Biochemist: How does a nanobody grip a surface where an exposed leucine sits among glutamates and polar amides? That is the problem at this site on antibiotic biosynthesis monooxygenase from Eubacteriales.

The target is: MVVKFVTMVIKPEKRDLFIDATRENQTNSQLEEGVAIFDFYQAKDDPNKFILYESYYSEKGMEIHMTTQHYKKWKEAVDDCFAAPLERVYFGDVVKDINDIQAQVCPT

The starting nanobody is: EVQLVESGGGLVQTGDSLRLSCAASGSDVSNLVTAWFRQAPGKQRELVARVLTDGTRNYADFAKVRFTISRDTAKQTVYLQMSSLRPEDTAVYYCAVLSTYTPYWGQGTQVTVSS

Here is the predicted structure of the unmutated complex.
Amino acid sequence: MVVKFVTMVIKPEKRDLFIDATRENQTNSQLEEGVAIFDFYQAKDDPNKFILYESYYSEKGMEIHMTTQHYKKWKEAVDDCFAAPLERVYFGDVVKDINDIQAQVCPT
Amino acid sequence: EVQLVESGGGLVQTGDSLRLSCAASGSDVSNLVTAWFRQAPGKQRELVARVLTDGTRNYADFAKVRFTISRDTAKQTVYLQMSSLRPEDTAVYYCAVLSTYTPYWGQGTQVTVSS
């Protein structure tokens, strides 16, 4: 599992265009076999700040995403929307809940 | 070229069940990720459920208990079985696939759930 958070700060005058383009990319990305999660959030305290939460089953799935028509269309559409450079952070698998492990050891 | 035709929508009451059908042509659905989306009035289109090529099924949180996606490869049809329907399930339901890096969408079928 490859988990990716993309933080984006958007020029106010480009916000609606950015949202529309990113929603289209999101819905089409959810059709990709290699994409597990593709969620799009707006910050509560800043209407011009957004996060994409992306999860891929493998590195290959993430690589294939960048070859799709909808990714390329998004990249071109939003090229001029950013007020700051994109920030990307990568994570692996989810940290398992210790309480779930304890429940398995002492089943009821 | 893939063509998708949804059917089975209609007006139902709260608590009813419906089965939506998506007839596919132009490609083998067993080789494609197939999905159901919905779009309520004034809202954005959202994923309901999908089935991967290996048969793995994924559901949105709101659909996880009440909805089941399935496919029949002999009939080239994808189904969405909906149960315990609520007024908030009122939407146009779309089926979709990604084939050769190109998304294909059906025209949609209306589901209306009255109280």

Structural biologist: All structures and binding outcomes here are computed predictions, not measurements. Numbering is sequential along each chain, without an antibody scheme.

Biochemist: What does the first round, T53R in CDR2, do?

Structural biologist: Predicted binding is essentially unchanged, so the parent sequence stays. Threonine's hydrogen bond and packing with target E33 give way to a salt bridge, apparently an even trade.

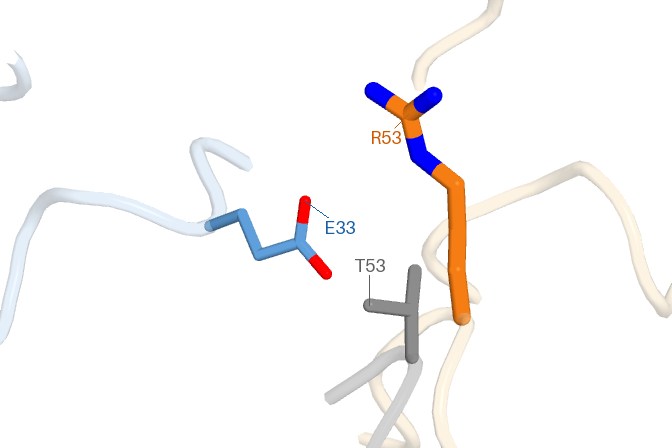
T53R beside target E33, with the old side chain gray, the new one orange and the target blue. In every panel, a dashed line is a polar contact in that particular model; a bond that most other predictions lack is treated as absent in the text.

Biochemist: And R50Q+V97I, in CDR2 and CDR3?

Structural biologist: Predicted binding is far weaker, with no reliable placement. Binder R50 hydrogen-bonds to the backbone of target Q30, E32 and V35, whereas V97 only grazes target L31. Glutamine probably cannot span that network, though the mutations are not separated.

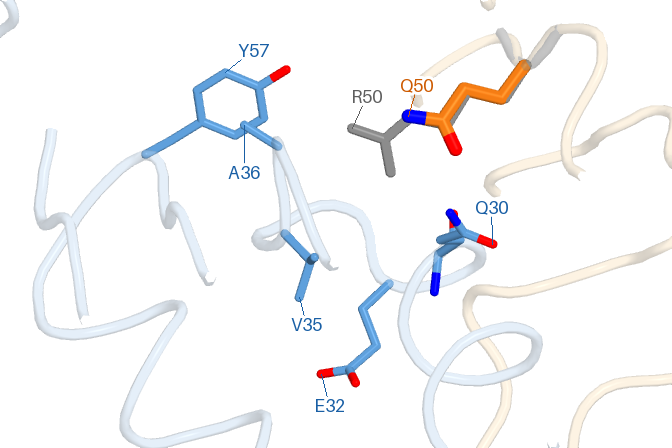
R50Q overlaid on the parent pose, near target Q30, E32 and V35.

Biochemist: What about L52I in CDR2?

Structural biologist: It is predicted to be tolerated, without gain, and is not kept. Leucine skims target E33 and Y57; isoleucine rests against E33, but binder Q44 loses its hydrogen bond to target R23.

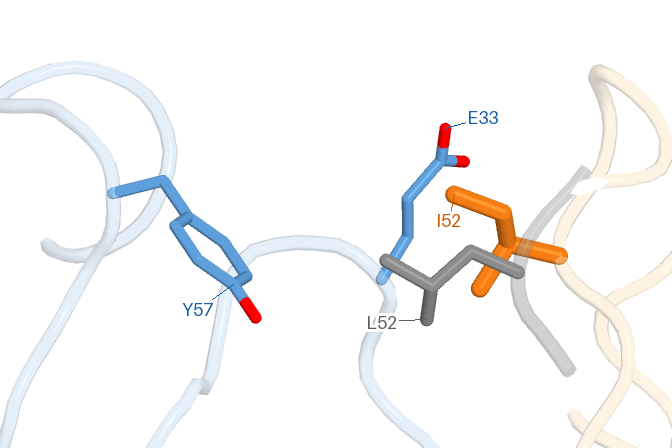
L52I with target E33 and Y57.

Biochemist: How does V33A+R50P fare?

Structural biologist: The pair is expected to reduce affinity greatly, and no dependable complex emerges. Alanine shortens a CDR1 side chain lying against target L31 and E33, while proline cannot donate arginine's hydrogen bonds. Either could contribute.

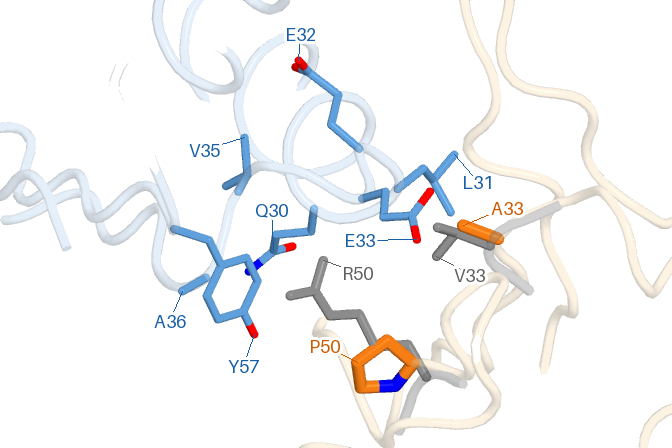
V33A+R50P overlaid on the parent pose, near target Q30, L31 and E33.

Biochemist: And L98G+Y101R in CDR3?

Structural biologist: That is predicted to be severely damaging, leaving the pose uncertain. Glycine removes the side chain covering target L31, E32 and H70 and may loosen the loop. Arginine's share is unknown.

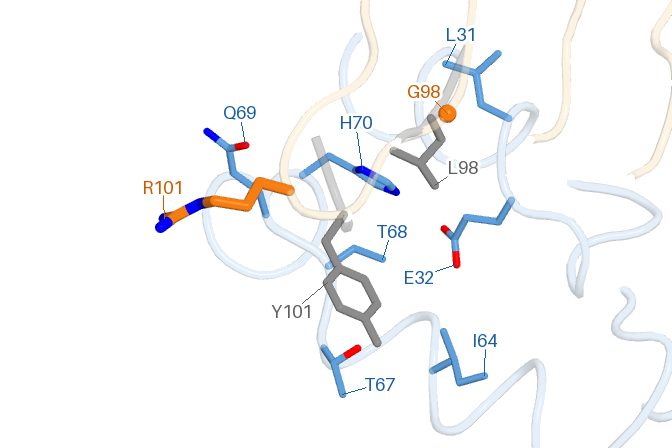
L98G+Y101R overlaid on the parent pose, near target L31, Q69 and H70.

Biochemist: What does R50Y do alone?

Structural biologist: Predicted binding is sharply reduced, without a convincing pose. This isolates position 50: tyrosine presumably cannot replace a guanidinium group that reaches several backbone carbonyls at once.

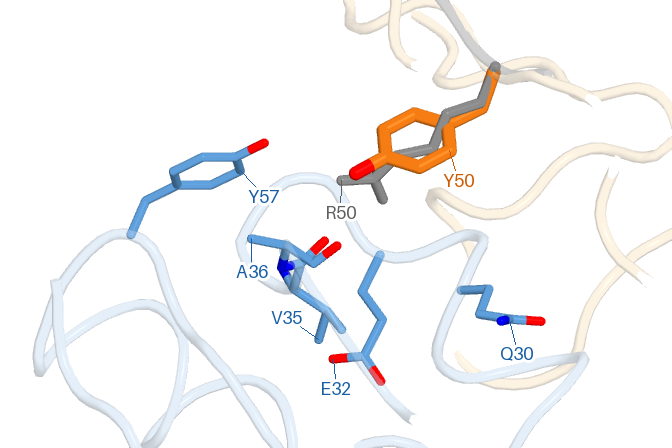
R50Y overlaid on the parent pose, near target Q30, E32 and V35.

Biochemist: And Y101H?

Structural biologist: It is expected to enhance affinity and enters the parent sequence. Tyrosine only brushes target T67, T68 and Q69, while histidine forms a main-chain hydrogen bond with Q69's backbone. The smaller ring may let the loop settle closer.

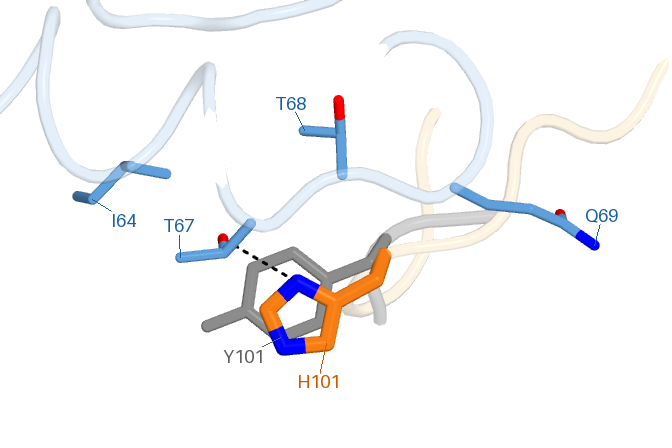
Y101H with target I64, T67, T68 and Q69.

Biochemist: What comes of L98N+T100N?

Structural biologist: Predicted binding is improved, and both carry forward. Binder N98 gives up leucine's contacts with target E32 and H70 but still touches L31 and hydrogen-bonds to its backbone. Binder L52 now meets target Y57, and binder P103 and W105 meet L31, although the Q69 bond disappears. Position 100 makes no lasting contact either way, but neither mutation can take sole credit.

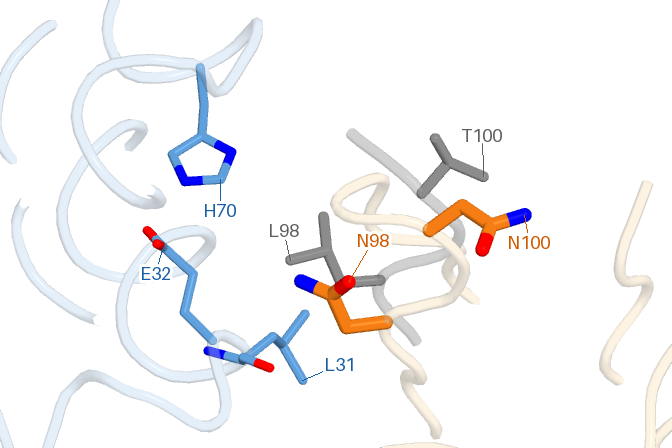
L98N+T100N with target L31, E32 and H70.

Biochemist: How about T34A in CDR1?

Structural biologist: It is predicted to be advantageous and joins the parent sequence. Neither residue touches the target consistently, so contacts do not explain the gain.

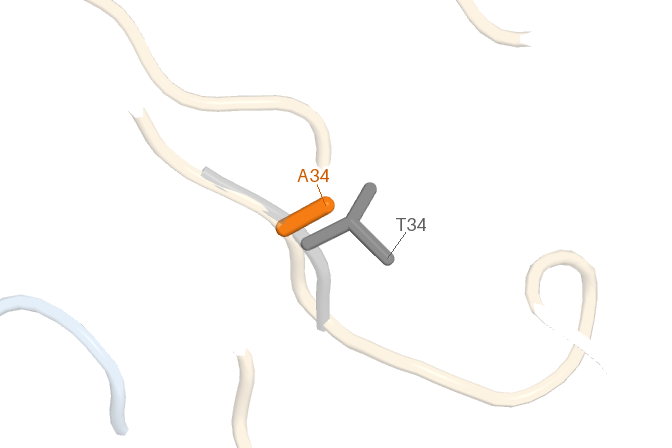
T34A, with no target residue close enough to draw.

Biochemist: And next door, V33I?

Structural biologist: Predicted binding is weaker. Valine contacts target L31 and E33, but isoleucine keeps only L31, and binder P103 leaves target H70. The extra carbon may disturb a close fit.

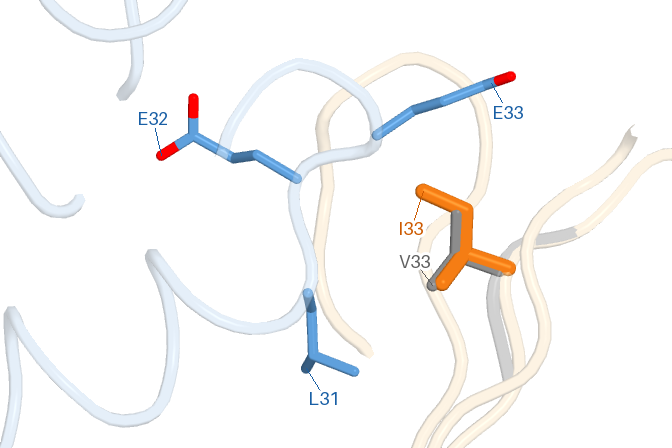
V33I with target L31, E32 and E33.

Biochemist: What happens with P103E in CDR3?

Structural biologist: It is expected to reduce affinity. Glutamate retains proline's contacts with target N28 and H70, adding L31 contact and a hydrogen bond to H70. Losing rigidity or partly burying a charge may outweigh those gains.

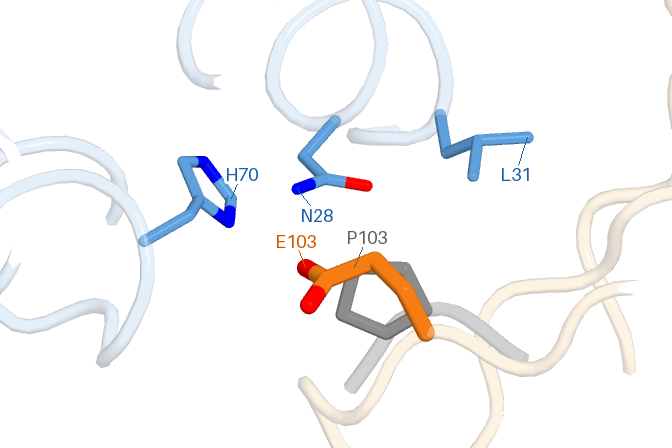
P103E with target N28, L31 and H70.

Biochemist: And A96L, at the base of CDR3?

Structural biologist: Predicted binding is much weaker, with no trustworthy arrangement. Alanine's methyl already sits against target L31, so leucine probably has no room.

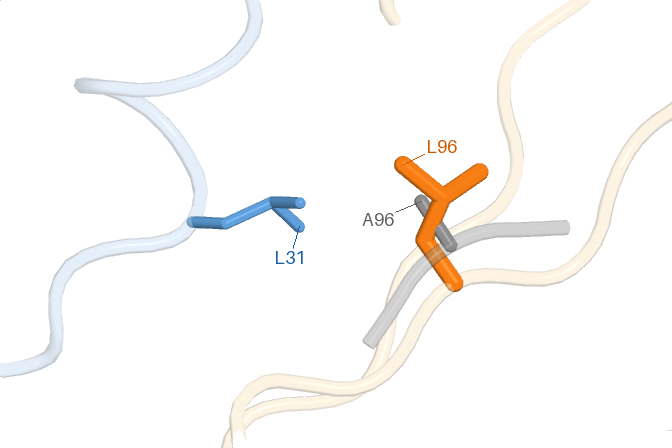
A96L beside target L31.

Biochemist: What does N98R do?

Structural biologist: It is predicted to be very damaging. Arginine still touches target L31 but loses the backbone hydrogen bond. Binder H101 parts from target I64, and binder P103 from target N28 and H70, suggesting that the long side chain displaces CDR3.

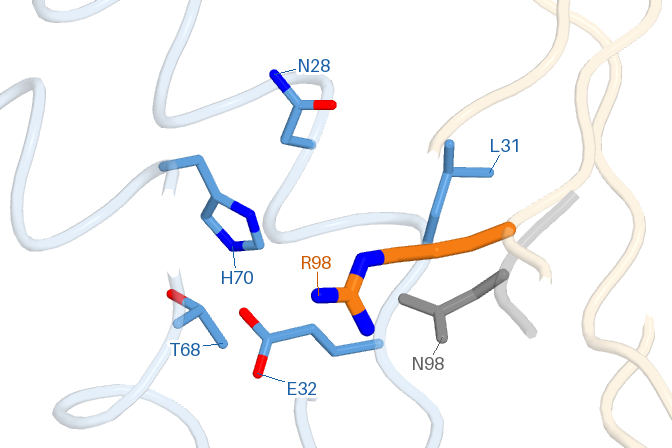
N98R with target N28, L31 and H70.

Biochemist: How does T53R behave in the current parent sequence?

Structural biologist: Again predicted binding is about the same, and threonine stays. Arginine forms a salt bridge with target E33, while binder N98 loses its bond to the target L31 backbone, perhaps cancelling any benefit.

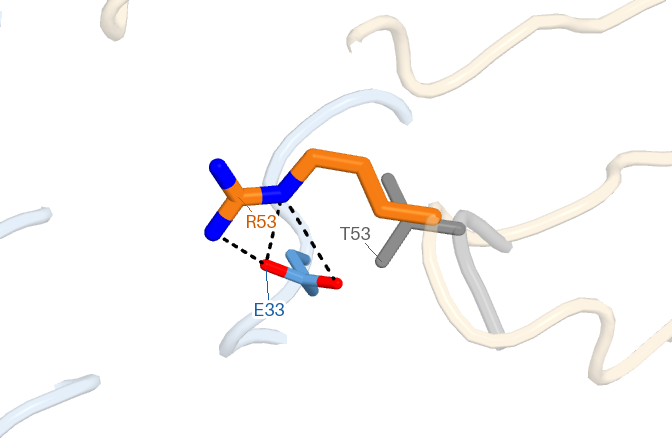
T53R beside target E33.

Biochemist: And R57A+H101L?

Structural biologist: The pair is predicted to be tolerated, but brings no advantage and is not kept. Position 57 in CDR2 has no persistent target contact, and leucine leans on target I64 as histidine does. New contacts, including binder R45 against target T27, yield no net gain.

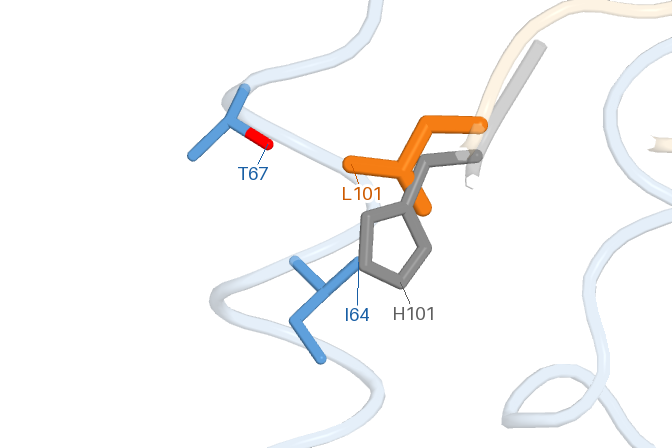
H101L with target I64 and T67.

Biochemist: What about a round with T53Q+V97N?

Structural biologist: Predicted binding is reduced. Glutamine preserves the interactions with target E33, and position 97 still only grazes target L31, but CDR3 loses contact with target I64 and H70. A polar replacement for valine might unsettle the loop, though neither mutation is isolated.

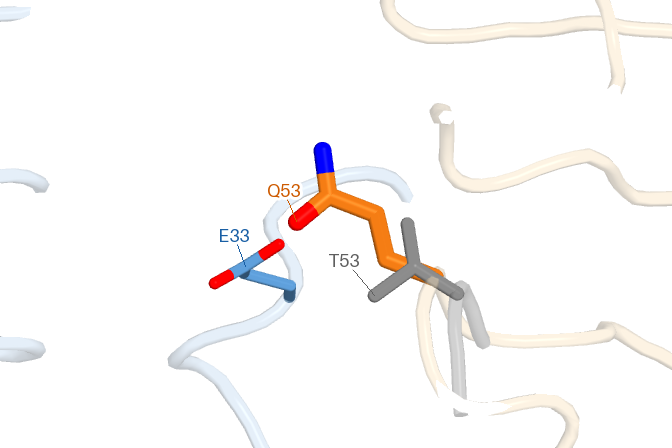
T53Q beside target E33.

Biochemist: And V97I+N98L?

Structural biologist: Together they are expected to reduce affinity. Binder I97 remains marginal to the interface, while L98 trades the target L31 backbone bond for packing on E32 and H70. Binder H101 regains its bond to target Q69 but leaves I64, and binder P103 and W105 lose contacts, so the loop probably sits differently.

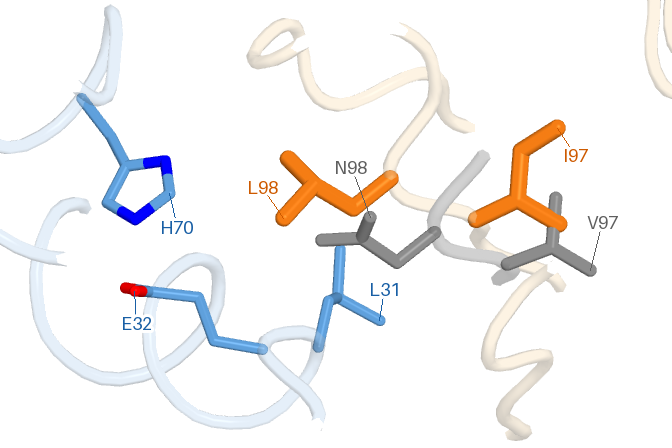
V97I+N98L with target L31, E32 and H70.

Biochemist: Which design is best overall?

Structural biologist: The one carrying T34A+L98N+T100N+Y101H. Its predicted binding is far stronger than the starting nanobody's, with a confidently modelled interface.

Its sequence is: EVQLVESGGGLVQTGDSLRLSCAASGSDVSNLVAAWFRQAPGKQRELVARVLTDGTRNYADFAKVRFTISRDTAKQTVYLQMSSLRPEDTAVYYCAVNSNHTPYWGQGTQVTVSS

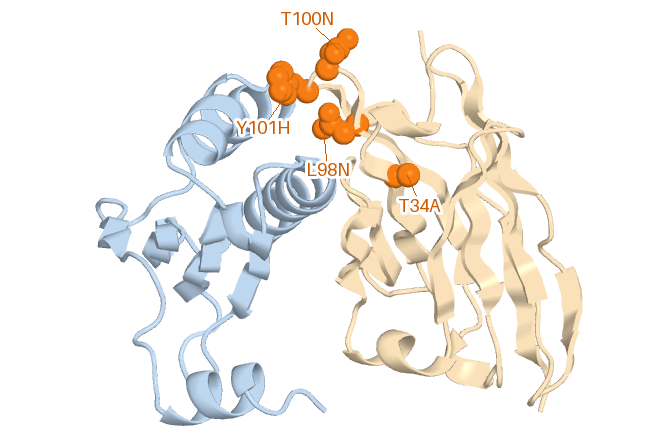
The final complex, with the target pale blue, the binder pale orange and side chains that differ from the start as orange spheres.

Biochemist: So what does this target want from a binder?

Structural biologist: The predictions favor a snug, largely nonpolar pocket around target L31, built from binder V33, A96 and the framework aromatics F37 and W105. Around it they favor hydrogen-bond donors facing the target backbone: arginine at 50 above all, and compact asparagine at 98.

At the rim, binder T53 meets target E33, Q44 meets target R23, and P103 rests on target N28 and H70. Alanine is preferred over threonine at 34, and histidine over tyrosine at 101, where leucine also appears acceptable. The framework roles rest on modelled contacts alone.

The predictions argue against replacing R50, enlarging 33 or 96, or placing arginine at 98 or glutamate at 103. An added salt bridge or hydrogen bond does not by itself improve predicted binding, so each must be judged with the fit around it.